The target is a HIT domain-containing protein from Katanobacteria, and the sequence shown may be one domain of it. HIT proteins are best known as enzymes that act on nucleotides.

Target sequence: MGVDMNDCIFCKIARGELHSYKIWENDDFVAFLSLYPETEGMTIVIPKEHIPSYFLEVDDEVVCELMIAAKEVARILDTKLDNVLRTKVVFEGLEIDHLHAKLYPKYRGAVPEQTGANMATEDVLKKIADKINN

The binder is a 74-residue helical minibinder.

Starting binder sequence: SLEEIIEEMKELFRSMPGDAGERRLEILEAAVEAGETAEEILERFRELAQERGEEADAWFAQFFEQRLEELEQQ

Predicted complex (target, then binder):
């Protein structure tokens, strides 16, 4: 039976079947902007191959490779976005069963009431992606 | 078809960890049984994304919208 049971929403992004604002890519990983950003420029980094999100079952080498990819993406966010203090990196996986890192740029002078994130509009996402990629 | 898109959405919800997809499946199935239009179903998932604050729900809404747009262009 050749049916692929790993057709999750992030797999569709990695294969280009679901549109995303990609900001970085190498042979094994891709990074794209969050649709529900808690901070401006919030980014998700995933392996292109489907790897389940339960962190304790992920091979150590893959964990390391993901962290190195996340570090490179954080460098891009911290340099291309204005006034970033540093980017926070978080692993989770309770809703999407595809290994990912969430990157949150933290800005100098940011107020603590950045709760209640909202879905980003296409115009906002395009503007941020253009700033990062150009 | 819309029916194919709805089945794709159900598969995405079933792929979620543990029982996270059960509420999403219930909402989708109720909307279909009630005869809601594709636009009404899309709006339900946009509202769910807003209420839940979850990345997953934002991507589900985006996927549904994209598939509906692709269907219109056939």
């Amino acid at each position: 039976m050749g049916v692929d049971m790993n057709d999750c929403i992030f797999c569709k992004i990695a294969r280009g079947e679901l549109h995303s604002y990609k900001i970085w890519e190498n042979d094994d990983f891709v990074a794209f902007l969050s649709l529900y950003p808690e901070t401006e420029g919030m980014t998700i980094v995933i392996p292109k191959e489907h790897i389940p999100s339960y962190f304790l079952e992920v091979d150590d080498e893959v964990v390391c490779e993901l962290m190195i990819a996340a570090k490179e993406v954080a460098r891009i966010l911290d340099t291309k976005l204005d006034n970033v203090l540093r980017t926070k990196v978080v692993f989770e996986g309770l809703e999407i069963d595809h290994l990912h890192a969430k990157l949150y740029p933290k800005y100098r002078g940011a107020v603590p009431e950045q709760t209640g994130a909202n879905m980003a509009t296409e115009d906002v996402l395009k503007k941020i992606a253009d700033k990062i990629n150009n | 078809s819309l029916e194919e898109i709805i089945e794709e959405m159900k598969e995405l919800f079933r792929s979620m960890p543990g029982d996270a997809g059960e509420r999403r499946l219930e909402i989708l199935e109720a909307a279909v049984e009630a005869g809601e239009t594709a636009e009404e179903i899309l709006e339900r998932f946009r509202e769910l994304a807003q209420e839940r604050g979850e990345e997953a729900d934002a991507w589900f809404a985006q996927f549904f919208e994209q598939r509906l747009e692709e269907l219109e262009q056939q």

The site combines a greasy helical surface around the target's Ile9 and Ile13 with nearby loops, one around Ser34 and Leu35, another running from Leu94 to Asp97. In the starting design, binder Trp59 and Phe63 cover the greasy part, Arg24 forms a salt bridge with target Glu95, and Glu55 hydrogen-bonds to target Ser34.

Both the structures and the binding changes come from a computational model judging predicted interfaces; nothing here is measured. Each variant is built on the running best, and its replacements are carried forward only if predicted binding improves.

## Variant 1: P17N

With P17N, the predicted association of this binder with the target seems to improve, so Asn17 is carried forward. Position 17 lies in the loop after the binder's first helix. Pro17 rests on target Leu94, Glu95, Ile96 and Asp97. Asn17 gives up Ile96 but hydrogen-bonds to Ser53 and to the backbone of Gly93, and its own backbone pairs with that of Glu95. A likely reason is that a polar side chain suits this polar loop better than proline, which can only pack.

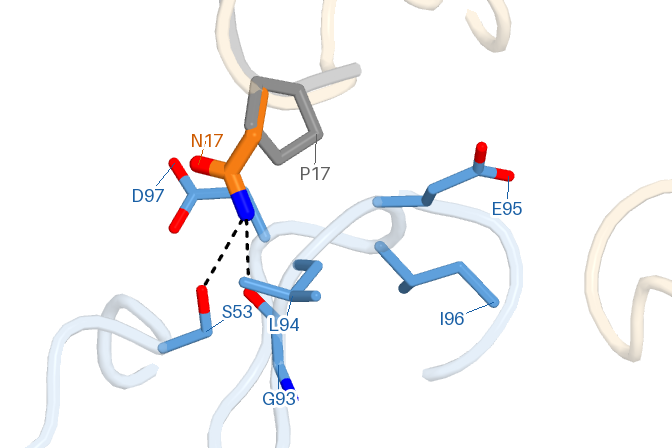
Close-up of P17N, with the old side chain in gray, the new one in orange and target residues Ser53, Gly93, Leu94, Glu95, Ile96 and Asp97 in blue. The close-ups each come from a single predicted structure, whose polar contacts are dashed; some don't hold up in repeat predictions, and the text doesn't count them.

## Variant 2: L12F + R24T + E54V

Introduce L12F + R24T + E54V and what you get is a large predicted decline in binding; the running best stands. Phe12, on the first helix, keeps Leu12's contacts with target Cys8, Ile9 and Lys12. On the second helix, Thr24 loses Arg24's salt bridge with target Glu95. Val54, in the loop before the last helix, still touches Glu95 without Glu54's like charge. The lost salt bridge is the clearest suspect, though the three replacements cannot be separated.

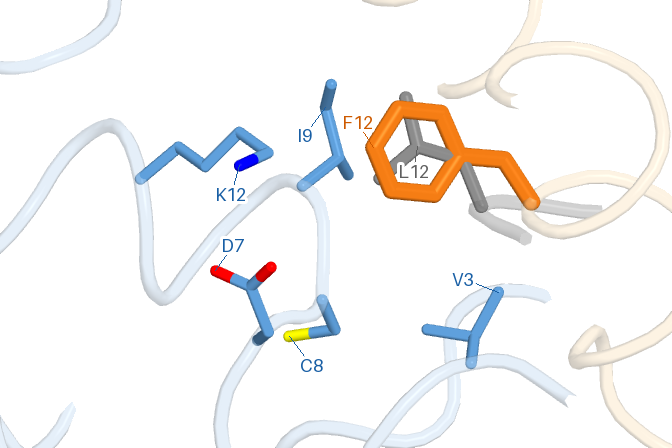
Close-up of L12F, with target residues Val3, Asp7, Cys8, Ile9 and Lys12.

## Variant 3: R24Y + E55L + A56M

Next comes R24Y + E55L + A56M; relative to the running best, predicted binding deteriorates badly, and none of the three is kept. Before the change, Arg24 pairs with target Glu95, Glu55 hydrogen-bonds to Ser34 and to the backbone of Leu35, and Ala56 sits against Ile96. Afterwards the model settles on no reliable placement, so new contacts cannot be read. Leu55 cannot replace Glu55's side-chain hydrogen bonds, which may contribute.

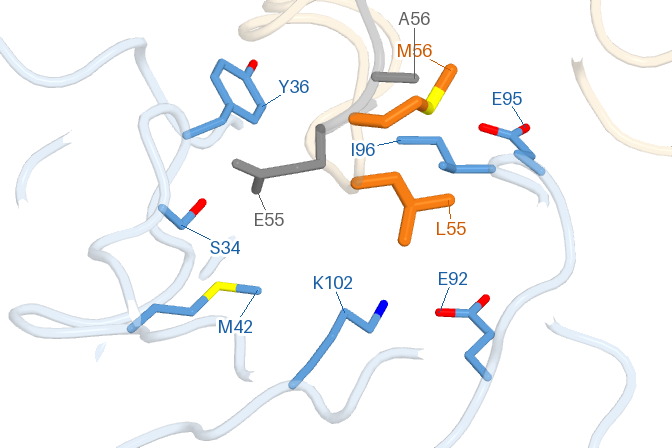
Close-up of E55L and A56M, with target residues Ser34, Tyr36, Met42, Glu92, Glu95, Ile96 and Lys102.

## Variant 4: L12T + A49D + E55S

Affinity after L12T + A49D + E55S stands, by prediction, far below that of the running best, which is retained. The whole binder shifts on the target. Thr12 only grazes target Asp7 and Lys12, losing Leu12's hold on Cys8 and Ile9. Asp49, on the third helix, trades Met119 for Tyr36. Ser55 loses Glu55's bonds to Ser34 and Leu35, and the Arg24 salt bridge with Glu95 goes too. Ser55 is probably too short to do Glu55's job, but the shift blurs any single cause.

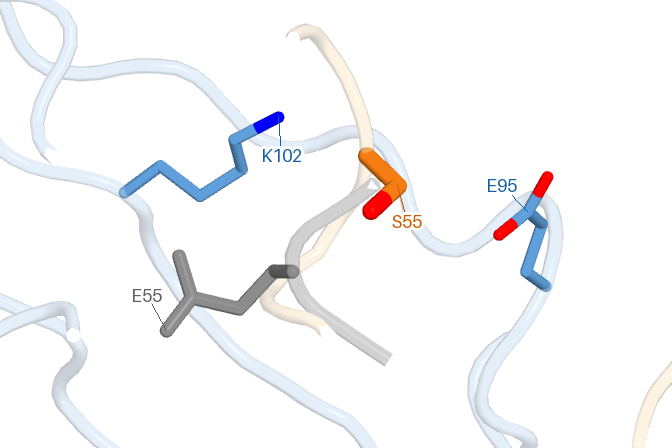
Close-up of E55S, the old binder laid onto the new pose, with target residues Glu95 and Lys102.

## Variant 5: A58K

With A58K, the predicted association of this binder with the target seems to deteriorate, and Ala58 stays. This small residue on the last helix packs on target Leu35 and Met119. Lys58 gains hydrogen bonds to Ser34 and to the backbone of Tyr36, but leaves Met119, while neighboring Glu55 loses its bond to the backbone of Leu35. As the only replacement, A58K accounts for the decline. The new bonds evidently do not compensate in the model, perhaps because a long, charged chain fits poorly where a small one sat.

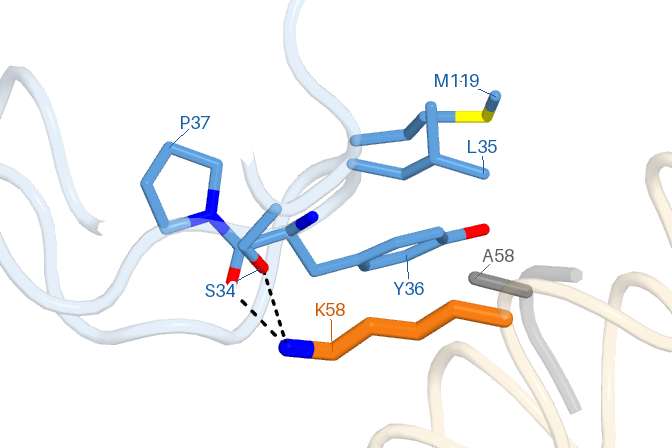
Close-up of A58K, with target residues Ser34, Leu35, Tyr36, Pro37 and Met119.

## Variant 6: L12Q + A49M + E55Q

Introduce L12Q + A49M + E55Q and what you get is a predicted decline in binding, so the running best is unchanged. Gln12 adds hydrogen bonds to the backbone of target Asp7 and Ile9 but drops Lys12. Met49 keeps Met119 and adds Tyr36. Gln55 still bonds to Ser34, yet swaps the backbone of Leu35 for that of Tyr36 and leaves Ile44. Contacts are exchanged rather than simply lost, and they do not clearly explain the result.

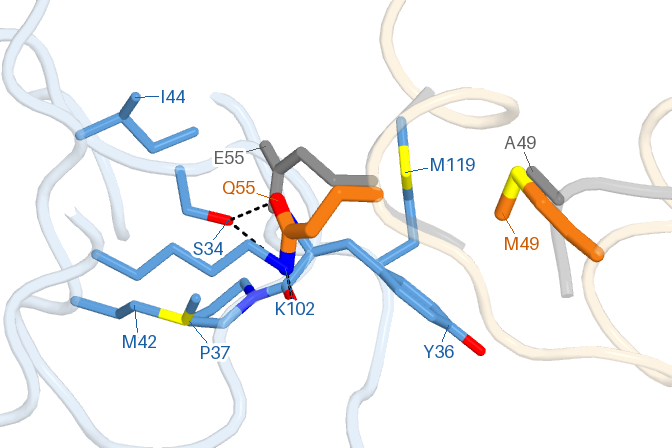
Close-up of E55Q and A49M, with target residues Ser34, Tyr36, Pro37, Met42, Ile44, Lys102 and Met119.

## Variant 7: E54Y + W59F + Q62V

The next entry is E54Y + W59F + Q62V; relative to the running best, predicted binding deteriorates, and the trio is dropped. Tyr54 finds no steady partner on the target. Phe59, on the last helix, keeps Ile13, Phe32 and Leu35 and gains Phe10 and Ile44, but leaves Leu18 and Ser20. Val62 still packs on Leu35 but loses Gln62's hydrogen bond to the backbone of His19. Valine's nonpolar side chain cannot make that bond, one plausible cost among three changes.

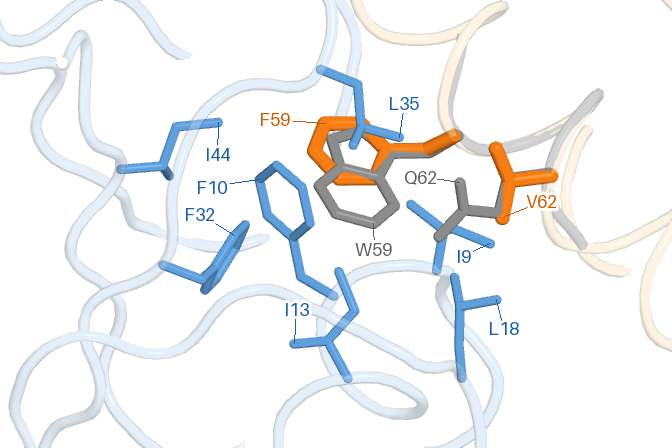
Close-up of W59F and Q62V, with target residues Ile9, Phe10, Ile13, Leu18, Phe32, Leu35 and Ile44.

## Variant 8: S1G + N17P + G53D

Affinity after S1G + N17P + G53D stands below that of the running best, the model predicts, so Asn17 remains. Position 1 has no steady target contact before or after. Pro17 recovers target Ile96 but forfeits the hydrogen bonds to Ser53, Gly93 and Glu95. In the loop before the last helix, Asp53 gains a hydrogen bond to Tyr36 but lies near the like-charged Glu38. Losing Asn17's polar contacts is the likeliest cost, in keeping with the first variant.

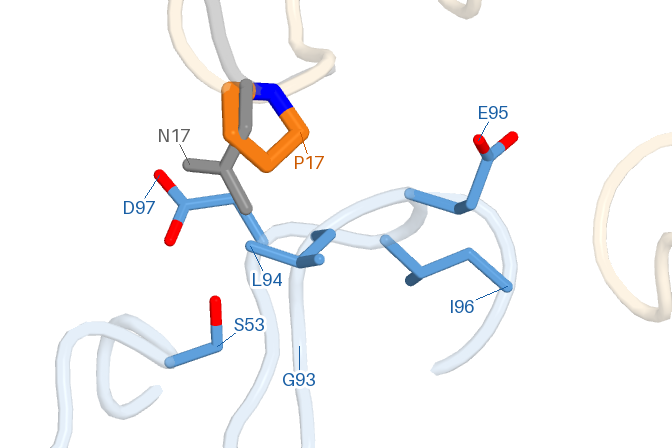
Close-up of N17P, with target residues Ser53, Gly93, Leu94, Glu95, Ile96 and Asp97.

## Variant 9: M16K + G53M + A56K

With M16K + G53M + A56K, the predicted association of this binder with the target seems to deteriorate sharply, and all three are discarded. In the running best, Met16 packs on target Glu95, Gly53 just reaches Tyr36, and Ala56 packs on Ile96. The model places the new interface without confidence, so its contacts say little. A charged Lys56 is a poor match for greasy Ile96, a possible factor.

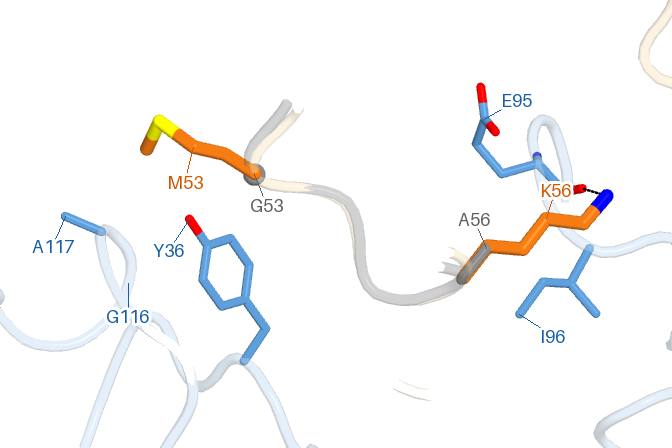
Close-up of A56K and G53M, with target residues Tyr36, Glu95, Ile96, Gly116 and Ala117.

## Variant 10: W59V + F60L + Q62A

Introduce W59V + F60L + Q62A and what you get is a decline in predicted binding; the running best holds its place. All three positions lie on the last helix. Val59 touches only target Ile9 and Leu35, where Trp59 also covered Ile13, Leu18, Ser20 and Phe32. Leu60 keeps Ile9. Ala62 loses the hydrogen bond to the backbone of His19 and merely brushes Leu18 and Leu35. Smaller side chains at 59 and 62 probably leave the surface less covered.

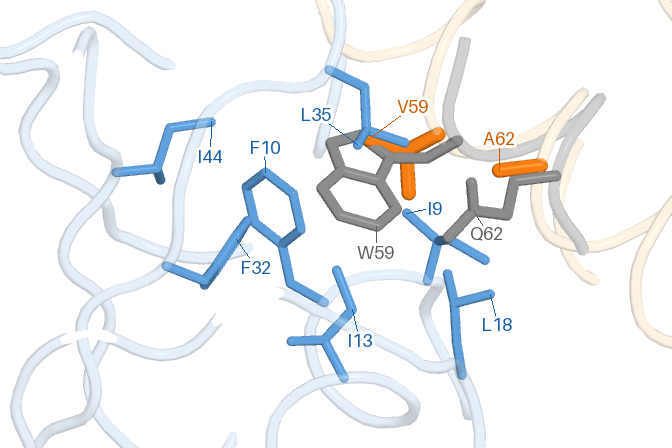
Close-up of W59V and Q62A, with target residues Ile9, Phe10, Ile13, Leu18, Phe32, Leu35 and Ile44.

## Variant 11: R24M + A56G + F60L

Now R24M + A56G + F60L; relative to the running best, predicted binding deteriorates greatly, and nothing is carried forward. Met24 has no charge with which to keep the salt bridge to target Glu95. Gly56 loses Ile96, though its backbone hydrogen-bonds to Glu95. Leu60 hardly reaches Ile9. Elsewhere, binder Met16 and Glu54 leave Glu95. The missing salt bridge is again a reasonable suspect, but not an isolated one.

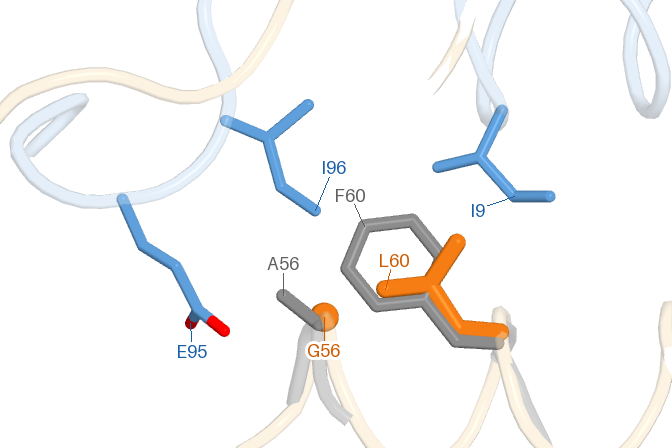
Close-up of A56G and F60L, with target residues Ile9, Glu95 and Ile96.

## Variant 12: S15T + E54S + W59L

Affinity after S15T + E54S + W59L stands above that of the running best, by prediction, and all three are carried forward. Thr15, on the first helix, keeps target Cys8 and adds Met5. Ser54 hydrogen-bonds to Glu95, where Glu54 had set a like charge beside it. Leu59 gives up Trp59's contacts with Leu18, Ser20 and Phe32, keeps Ile13 and Leu35, and gains Ile9 and Phe10. Relief of the charge clash at 54 probably helps, but the gain belongs to the trio.

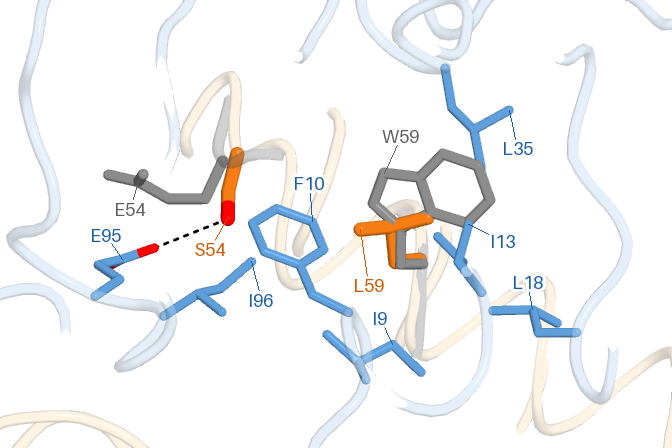
Close-up of W59L and E54S, with target residues Ile9, Phe10, Ile13, Leu18, Leu35, Glu95 and Ile96.

## Variant 13: E11R + L12A + G53R

With E11R + L12A + G53R, the predicted association of this binder with the target seems to improve, and the trio joins the running best. Glu11 barely met target Val3; Arg11 packs on Asp7 and forms a salt bridge with it. Ala12 gives up Cys8 and Ile9, keeping only light touches on Asp7 and Lys12. Arg53 packs on Tyr36, which Gly53 only grazed. Ser54 loses its bond to Glu95. The opposite charges at Arg11 and Asp7 offer the clearest reason, though the gain is shared.

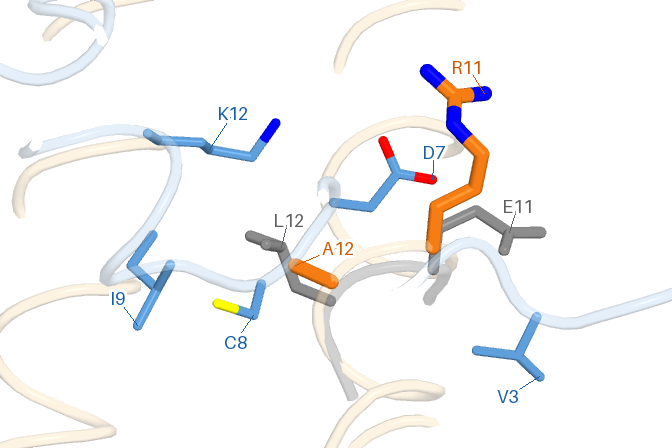
Close-up of L12A and E11R, with target residues Val3, Asp7, Cys8, Ile9 and Lys12.

## Variant 14: Q66N

Introduce Q66N and what you get is a predicted decline in binding, so Gln66 is kept. Near the end of the last helix, Gln66 hydrogen-bonds to the backbone of target Glu17 and His19 and packs on Leu18. Asn66 loses both bonds and only skims Leu18. The chemistry is the same but the side chain is shorter, so reach is probably what matters. No other replacement shares the blame.

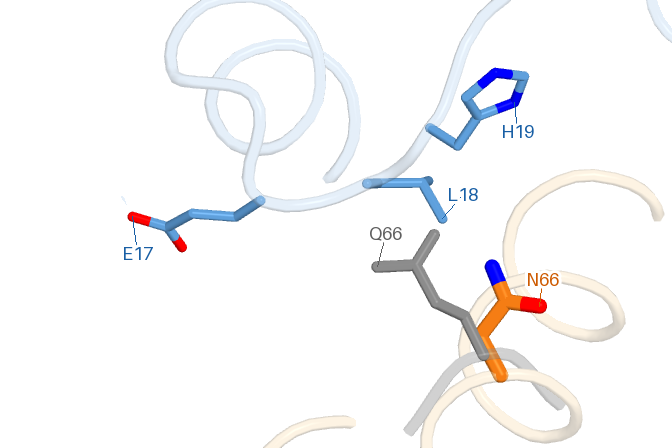
Close-up of Q66N, with target residues Glu17, Leu18 and His19.

## Variant 15: F13M + I27A + F63L

Another entry, F13M + I27A + F63L; relative to the running best, predicted binding persists about unchanged, and the running best is left as it was. Positions 13 and 27, on the first two helices, have no steady target contact before or after. Leu63, on the last helix, keeps Phe63's contacts with target Ile9, Lys12 and Leu18. One greasy side chain appears able to stand in for the other here.

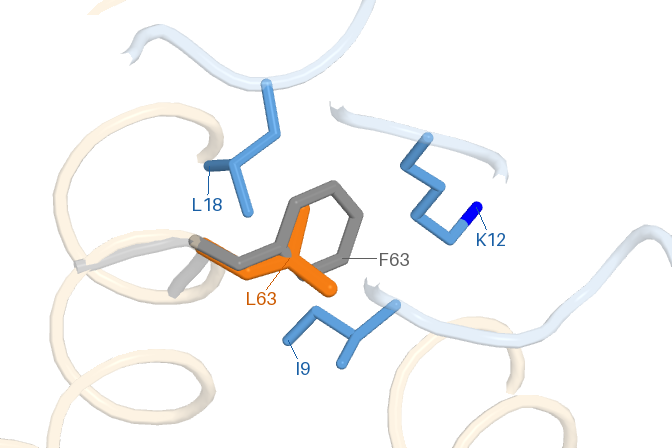
Close-up of F63L, with target residues Ile9, Lys12 and Leu18.

## Variant 16: A49V + F60L + F63L

Affinity after A49V + F60L + F63L stands below that of the running best, according to the model, and the trio is set aside. Val49 keeps target Met119 and adds Tyr36. Leu63 again holds Ile9, Lys12 and Leu18, but Leu60 only brushes Ile9. On the first helix, Arg14 loses Val3 and Thr15 loses Met5. The smaller Leu60 may cover Ile9 less well, but the cause is not isolated.

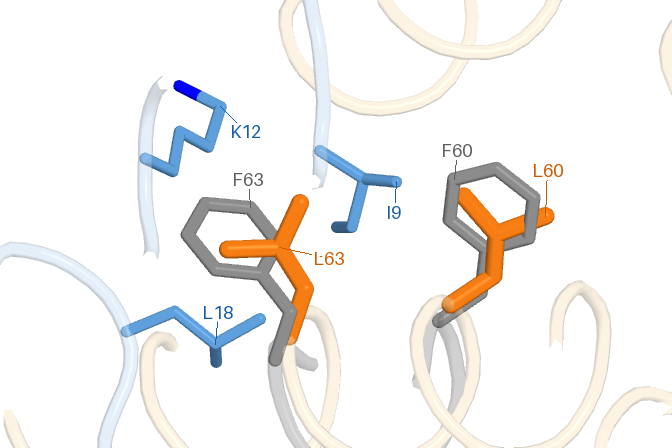
Close-up of F63L and F60L, with target residues Ile9, Lys12 and Leu18.

## Variant 17: E55T + L59T + Q62Y

With E55T + L59T + Q62Y, the predicted association of this binder with the target seems to deteriorate heavily, and the running best survives. Thr55 keeps hydrogen bonds to target Ser34 and the backbone of Tyr36 but loses the one to Leu35. Thr59 holds only Ile9, giving up Phe10, Ile13 and Leu35. Tyr62 keeps its packing and adds a hydrogen bond to His19. The likeliest weakness is the smaller, more polar Thr59 on a greasy surface.

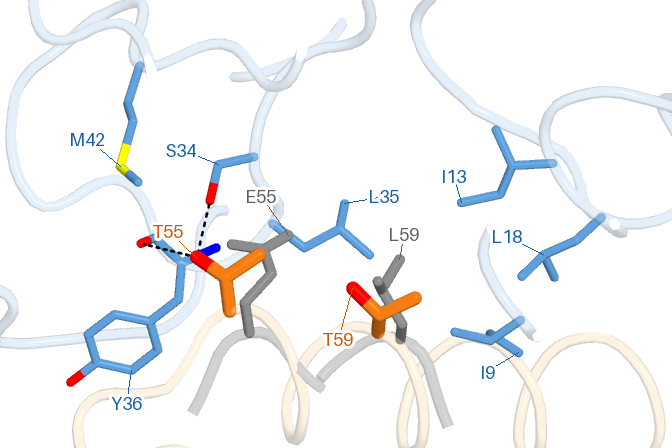
Close-up of E55T and L59T, with target residues Ile9, Ile13, Leu18, Ser34, Leu35, Tyr36 and Met42.

## What this target wants from a binder

The overall best is the design from variant 13, carrying P17N, S15T, E54S, W59L, E11R, L12A and G53R. Its predicted binding is far better than that of the starting design.

Final binder sequence: SLEEIIEEMKRAFRTMNGDAGERRLEILEAAVEAGETAEEILERFRELAQERRSEADALFAQFFEQRLEELEQQ

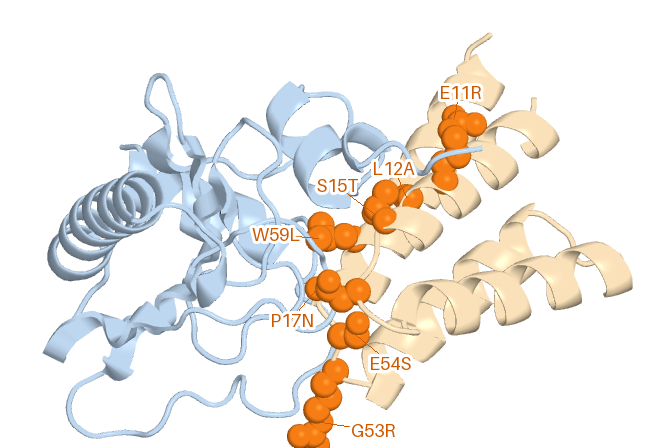
The whole final complex, target pale blue and binder pale orange, with side chains that differ from the start as orange spheres.

The predictions favor a greasy last helix against target Ile9, Phe10, Ile13 and Leu35. Leucine serves at binder position 59, while valine and threonine there appear in weaker variants. Leucine seems tolerated at 63; at 60, phenylalanine remains the safer choice.

Around that core, polar side chains need the right reach. Gln66 and Asn17 have the firmest support, since Q66N and P17N were each tried alone. Glu55 looks worth keeping: leucine, serine, glutamine and threonine all came with losses, though always in company.

Charge should complement the target: arginine at 11 for Asp7, arginine at 24 for Glu95, and no acid at 54 beside Glu95. These lessons rest on grouped replacements. Ala58 should stay small rather than become lysine, and Ala56 is best left alone, since methionine, lysine and glycine all accompanied large predicted declines. Position 12 need not be large, as alanine sits in the best design. Above all, the predictions advise against trading a well-placed contact for a new one merely because the new one adds a hydrogen bond.